# A nanobody on the strands and loops of a DUF5666 protein

The surface this nanobody covers is built mostly from beta strands and the loops between them, with nonpolar, polar and charged side chains lying close together. It belongs to a DUF5666 domain-containing protein from Pseudonocardiaceae. All structures and binding outcomes here are computer predictions, not measurements.

Target sequence: MRKLLLLVPVVLLLSGCASEWNGEVRFKVRTIGEISSGPVVALDVDGDKPSGTLEQLTSGVTKPDQLPAGVKVGDVVVCSVRQHDANGFDGGNTETAIGPCKRA

Starting nanobody: QVQLVESGGGLVQAGGSLRLSCAASGFTFSTRLGAWFRRAPGKEREFVAAISASGALAFYTDSVKGRFTISRDHAKNTVSLQMNSLRPEDTAVYYCATLNEETLTQYWGQGTRVTVSA

A model of the two together, with the target as the first chain:
């Protein structure tokens, strides 16, 4: 009769600390226009907001080089999103990064 | 602790001027793009202006060109928005934001209210 001694997993230690969130999110592009080489692209979440985020994600910014070629204002993209909150403070200390993005 | 704090909002009559300021603590603006966004009542947040880390390039949404000027002061660690010829449609909460151009990390202020009366 073999004993399964490995069923008490370390996994419980990892589930107690939600300091990171990663996901793919649909955004509508709201930049200052495709004729501008501005340093920032504004994005709004397209459709349902992602669940389980460290901070509610409704909008954000990224750089133009994170978008696929030929994307224009009003187009929908799917972007990698990373959120990090090292301190566990409410709300104000969450870092968000958006990109790279691909065509929806 | 990293923080952006907006100031300079208030009530002003149409045709008047206000200067908004955004002060950074816990990091230096000089390595980051600065931006202003606004949210009018019942509307989504919209881009207003941005300034490159060096201060050499500034960008504006069409509705504010010629009236608003974004600037930065590296010594004071601030980004400012000079708003001239204000109109009632400029009424909004104005948010300062910053973006690290290498890591894409961003921070936002809590906003300052601007009300432009007719």
């Amino acid at each position: 009769m073999r004993k399964l001694l490995l069923l008490v997993p370390v996994v419980l230690l990892l589930s107690g600390c939600a300091s990171e969130w990663n996901g793919e999110v649909r955004f509508k592009v709201r930049t200052i226009g495709e004729i501008s080489s501005g340093p920032v692209v504004a994005l709004d979440v397209d459709g349902d907001k992602p669940s389980g985020t460290l901070e509610q994600l409704t909008s954000g910014v990224t750089k133009p080089d994170q978008l696929p070629a030929g994307v224009k204002v009003g187009d929908v993209v799917v972007c990698s999103v990373r959120q990090h909150d090292a301190n566990g403070f409410d709300g104000g200390n969450t870092e968000t990064a958006i990109g790279p993005c691909k065509r929806a | 602790q990293v923080q952006l704090v907006e100031s300079g909002g208030g009530l002003v009559q149409a045709g008047g001027s206000l200067r908004l300021s955004c002060a950074a603590s816990g990091f230096t603006f000089s390595t980051r793009l600065g931006a202003w966004f606004r949210r009018a009542p019942g509307k989504e947040r919209e881009f207003v202006a941005a300034i490159s880390a060096s201060g050499a390039l500034a960008f504006y949404t069409d509705s504010v060109k010629g009236r608003f000027t974004i600037s930065r002061d590296h010594a004071k660690n601030t980004v400012s928005l000079q708003m001239n010829s204000l109109r009632p449609e400029d009424t909004a909460v104005y948010y300062c934001a910053t973006l690290n151009e290498e890591t894409l990390t961003q921070y936002w202020g809590q906003g300052t209210r601007v009300t432009v009366s007719a």

Residues are numbered sequentially along each chain, without an antibody numbering scheme. Each round mutates the working design, the best variant so far, and is compared with it.

## CDR3 and the target's strands

Round 1 changes the binder's threonine 105 to isoleucine, and predicted affinity is higher. Both side chains rest against target Glu95, so that contact alone does not explain the gain. New packing appears elsewhere, including binder Leu104 against target Ala97, which suggests a snugger overall fit. Ile105 joins the working design.

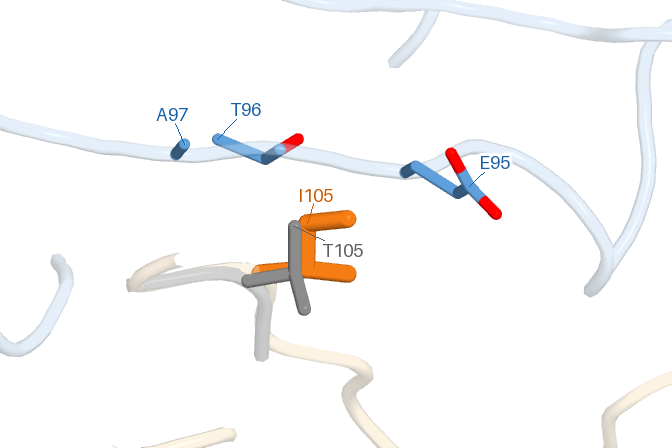
Threonine 105 to isoleucine, with the old side chain in gray, the new one in orange, and target Glu95, Thr96 and Ala97 in blue. Throughout, dashed lines are the polar contacts of just the one model drawn; some don't hold up in repeat predictions, and the text doesn't count them.

Round 2 pairs glutamine 106 to leucine with tyrosine 107 to serine, giving a far poorer predicted binder. Gln106 had hydrogen-bonded to the backbone of target Val61, and Tyr107 to target Glu95. Leucine has no polar tip and serine has little reach, so either could be why no reliable complex emerges.

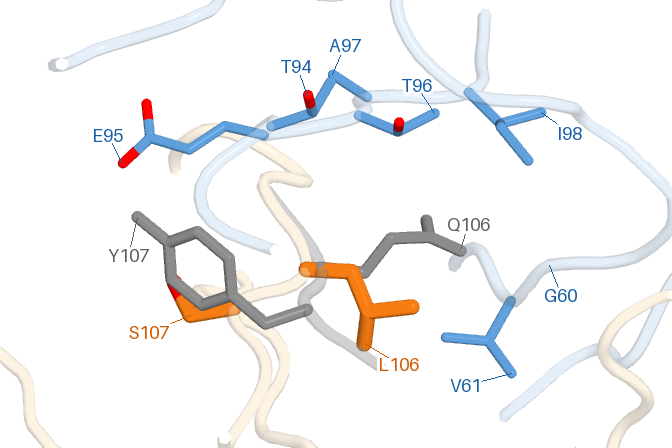
Glutamine 106 to leucine and tyrosine 107 to serine, with target Val61, Glu95 and Thr96.

Round 3, leucine 104 to aspartate with glutamine 106 to valine, scores far below the working design. Leu104 had leaned on target Lys63, Gln66 and Ala97. The variant cannot be placed with confidence, and the two effects cannot be separated here.

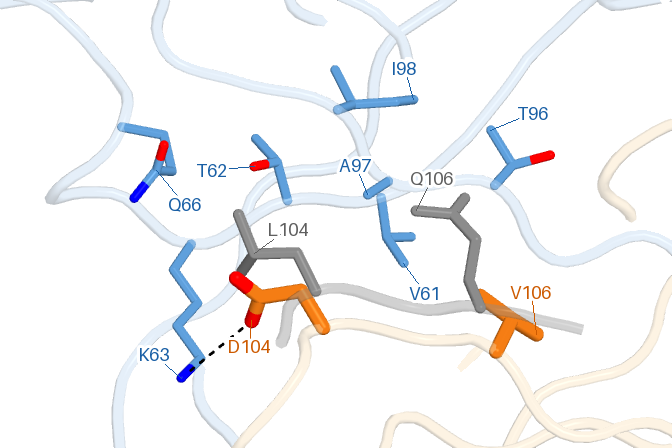
Leucine 104 to aspartate and glutamine 106 to valine, with target Val61, Lys63 and Gln66.

Round 4 combines leucine 99 to lysine and leucine 104 to tyrosine, and is computed to be strongly unfavorable. Leu99 had covered target Val61 and Thr62. A charge there or a bulky ring at 104 might fit badly, but the modelled complex is too uncertain to tell.

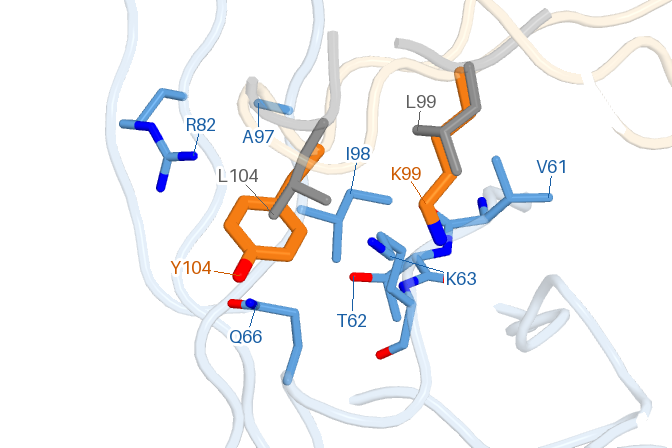
Leucine 99 to lysine and leucine 104 to tyrosine, laid onto the earlier pose beside target Val61, Thr62 and Lys63.

## The base of CDR2

In round 5, alanine 50 to leucine leaves predicted affinity about the same. Alanine only grazes target Pro39 and Val40, whereas leucine sits against Val40. Losses elsewhere, including binder Phe47's contact with target Ala42, may cancel that gain. Ala50 stays.

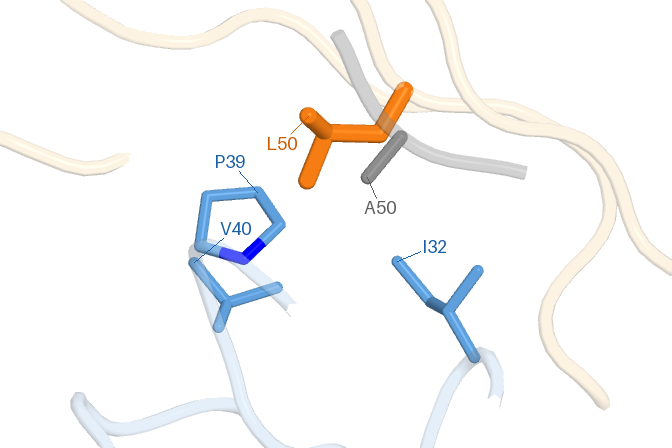
Alanine 50 to leucine, with target Ile32, Pro39 and Val40.

## CDR3 from position 104 to 106

Round 6 makes isoleucine 105 to valine and glutamine 106 to valine, with a large negative predicted effect. Val105 still touches target Glu95, and Val106 keeps the backbone pairing with target Thr96. The side-chain hydrogen bond to target Val61 and the packing against Thr96 disappear, a plausible source of the drop.

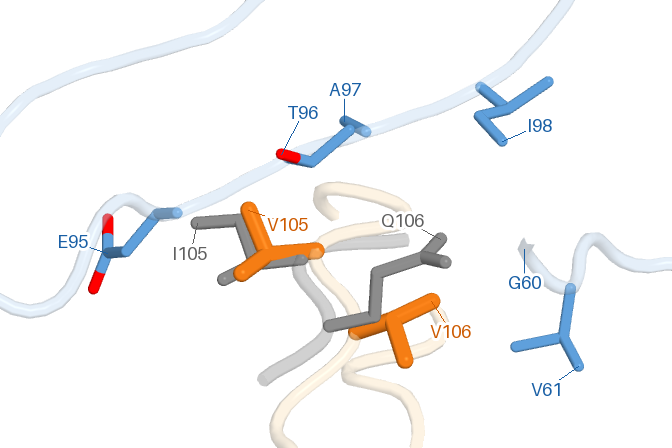
Isoleucine 105 to valine and glutamine 106 to valine, with target Val61, Glu95 and Thr96.

Round 7, leucine 104 to asparagine, is computed to be favorable. Leucine offered only packing, while the asparagine amide hydrogen-bonds to target Thr62 and the backbones of Lys63 and Ile98. This spot seems to suit a compact, neutral polar group. Binder Arg45 also gains hydrogen bonds to target Ser59, and Asn104 is carried forward.

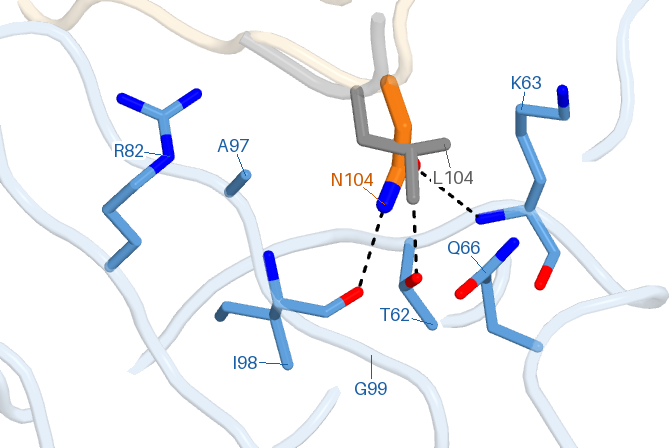
Leucine 104 to asparagine, with target Thr62, Lys63 and Ile98.

## CDR2 and the target's serine loop

Round 8 changes leucine 57 to serine and scores about level with the working design. Leucine just brushed target Ser37 and Gly38, while serine contacts target Ile35 and hydrogen-bonds to Ser36. Those bonds may only repay the cost of displacing water. The mutation is set aside.

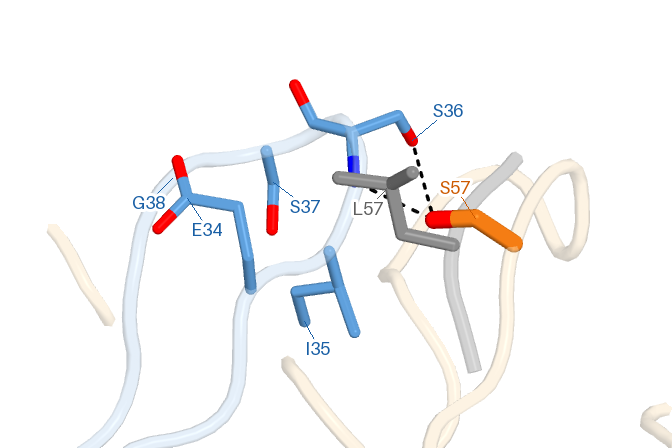
Leucine 57 to serine, with target Ile35, Ser36 and Ser37.

## CDR3 around target Val61 and Glu95

Round 9 joins glutamate 101 to tyrosine with glutamine 106 to arginine, and predicted affinity is much lower. Glu101's backbone had bonded to target Lys63, and Gln106 had nestled against target Val61 and Thr96. Both replacements are larger and might crowd the site, though there is no dependable structure to check.

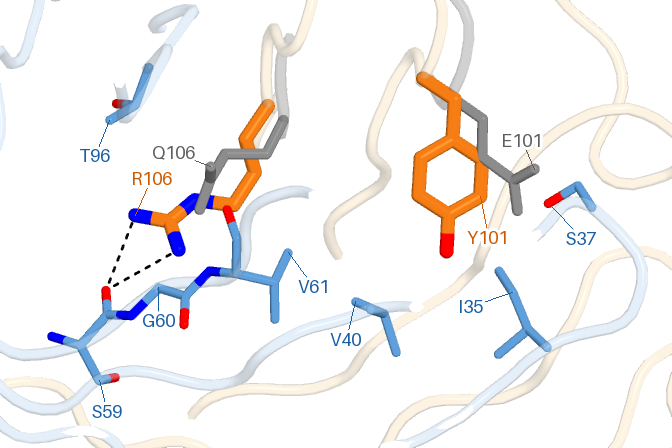
Glutamate 101 to tyrosine and glutamine 106 to arginine, with target Ser37, Val61 and Thr96.

In round 10, isoleucine 105 to lysine yields a much poorer predicted binder. Lysine keeps the packing against target Glu95 and even adds a salt bridge to it, but also brings its positive charge near target Arg82. That repulsion probably outweighs the attraction, a reason to check every charge around a proposed salt bridge.

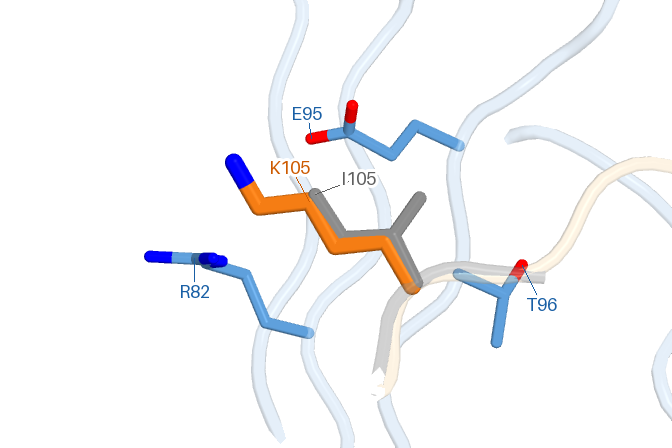
Isoleucine 105 to lysine, with target Arg82 and Glu95.

Round 11, tyrosine 107 to alanine, scores far below the working design. The tyrosine lay across target Asn93, Thr94 and Glu95 and hydrogen-bonded to Glu95. Alanine scarcely reaches Thr94, apparently leaving a valuable surface uncovered.

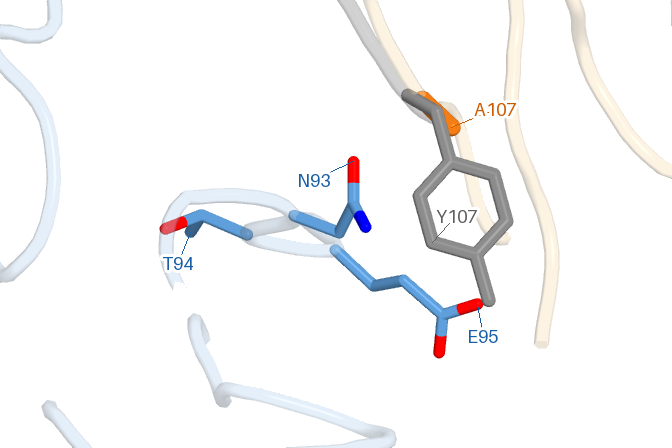
Tyrosine 107 to alanine, with target Asn93, Thr94 and Glu95.

Round 12 makes glutamine 106 to valine alone, and the predicted effect is strongly negative. No trustworthy arrangement emerges, and valine cannot supply glutamine's hydrogen bond to the backbone of target Val61. This mutation could therefore account for rounds 3 and 6, leaving Asp104 and Val105 unjudged.

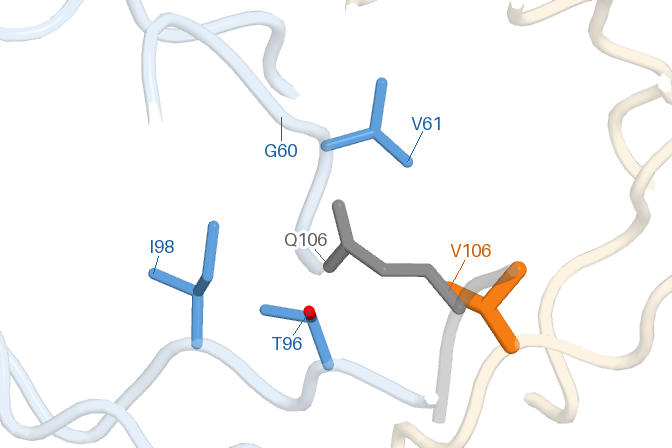
Glutamine 106 to valine, with target Val61 and Thr96.

With round 13, leucine 99 to methionine, predicted affinity is lower. Methionine retains the contact with target Val61 and adds Thr62, but binder Asn104 loses its bond to the backbone of target Lys63. The longer, more flexible chain may unsettle its neighbors, and Leu99 remains.

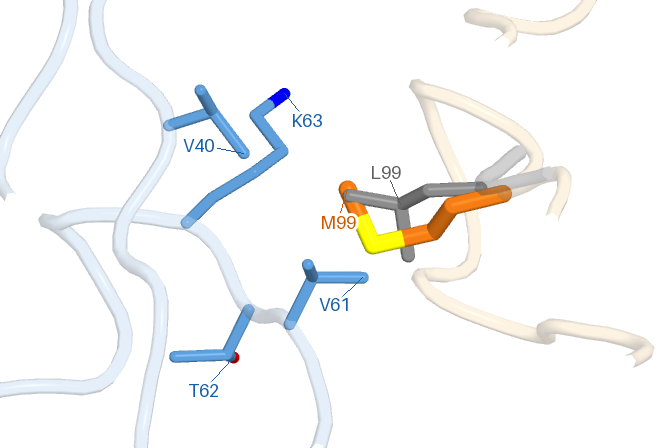
Leucine 99 to methionine, with target Val61, Thr62 and Lys63.

## The tip of CDR2

Round 14 brings together alanine 56 to aspartate and leucine 57 to serine, and scores above the working design. Ala56 had no consistent partner, whereas Asp56 hydrogen-bonds to target Ser36. Ser57 bonds to that residue's backbone and touches target Ile35. Serine alone made little difference in round 8, so the gain appears to need aspartate, by itself or in cooperation. Both mutations are kept.

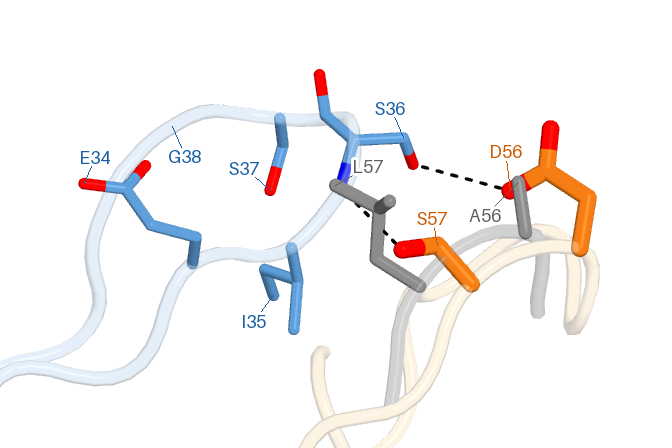
Alanine 56 to aspartate and leucine 57 to serine, with target Ile35 and Ser36.

## The end of CDR3, with CDR2

Round 15, glutamine 106 to glutamate, is computed to be roughly neutral. Glutamate has nearly the same shape and is modelled with the same contacts to target Val61 and Thr96. Shape and hydrogen bonding seem to matter more here than staying uncharged. The working design keeps Gln106.

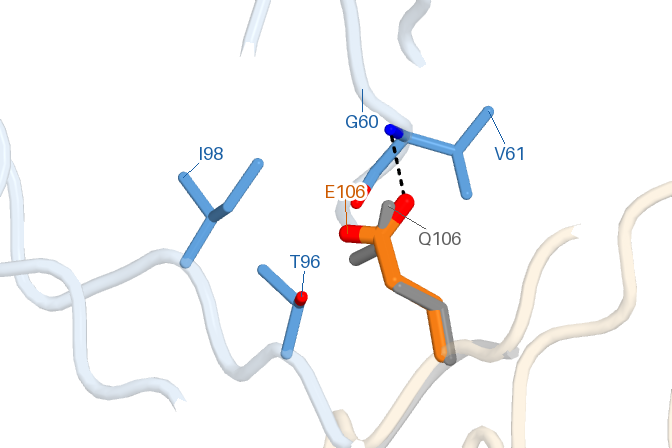
Glutamine 106 to glutamate, with target Val61 and Thr96.

Round 16 couples asparagine 104 to leucine with tyrosine 107 to serine, and predicted affinity is far lower. Leu104 gives up the hydrogen bonds to target Thr62 and Ile98, while Ser107 makes no lasting contact at all. Rounds 7 and 11 suggest that both losses contribute.

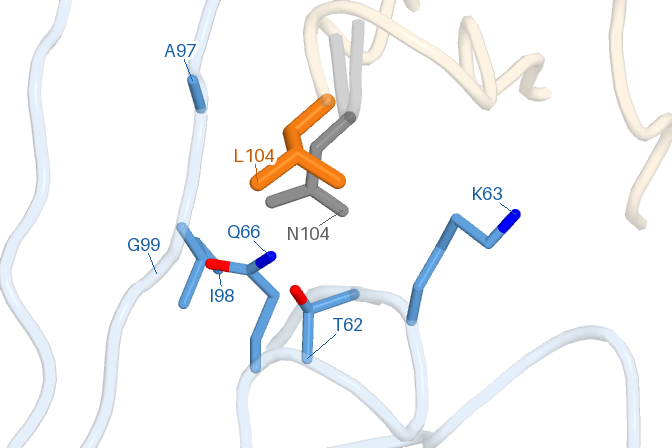
Asparagine 104 to leucine, with target Thr62, Lys63, Gln66 and Ile98.

Round 17, serine 57 to aspartate with tyrosine 107 to phenylalanine, is computed to be unfavorable. Asp57 gains a hydrogen bond to target Ser36 as binder Asp56 loses its own, perhaps because the adjacent acids compete. Phe107 still meets target Thr94 and Glu95, but loses the Glu95 hydrogen bond and the Asn93 contact. Either mutation could be responsible, and neither is kept.

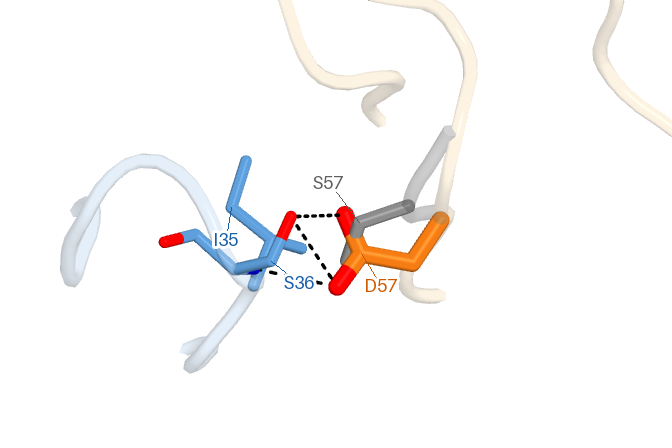
Serine 57 to aspartate, with target Ile35 and Ser36.

## The whole interface

The best variant overall comes from round 14 and carries Asp56, Ser57, Asn104 and Ile105. It is a far better predicted binder than the start, with a confidently modelled interface.

Its sequence: QVQLVESGGGLVQAGGSLRLSCAASGFTFSTRLGAWFRRAPGKEREFVAAISASGDSAFYTDSVKGRFTISRDHAKNTVSLQMNSLRPEDTAVYYCATLNEETNIQYWGQGTRVTVSA

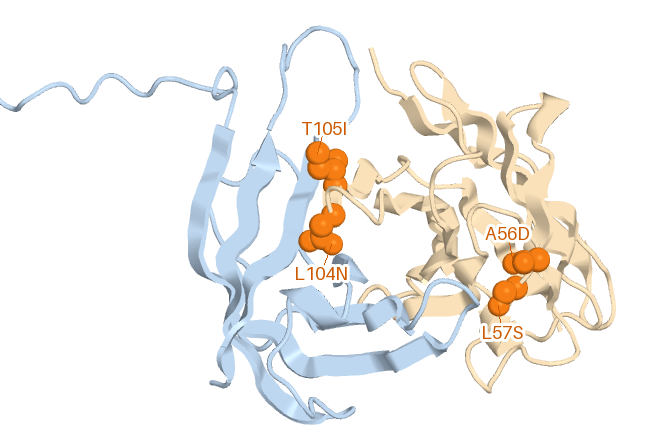
The whole complex, with the target in pale blue, the binder in pale orange and the side chains that differ from the start as orange spheres.

The predictions favor an interface carried by CDR3. Position 106 calls for glutamine or the similarly shaped glutamate to reach the backbone of target Val61, and position 107 for a tyrosine spanning target Asn93 to Glu95. Around them, the preferred residues are a hydrogen-bonding asparagine at 104, a nonpolar isoleucine at 105 and leucine at 99. In CDR2, the short polar pair Asp56 and Ser57 suits the loop around target Ser36.

The same predictions argue against valine at 106, a small side chain at 107, methionine at 99 and a positive charge at 105, close to target Arg82.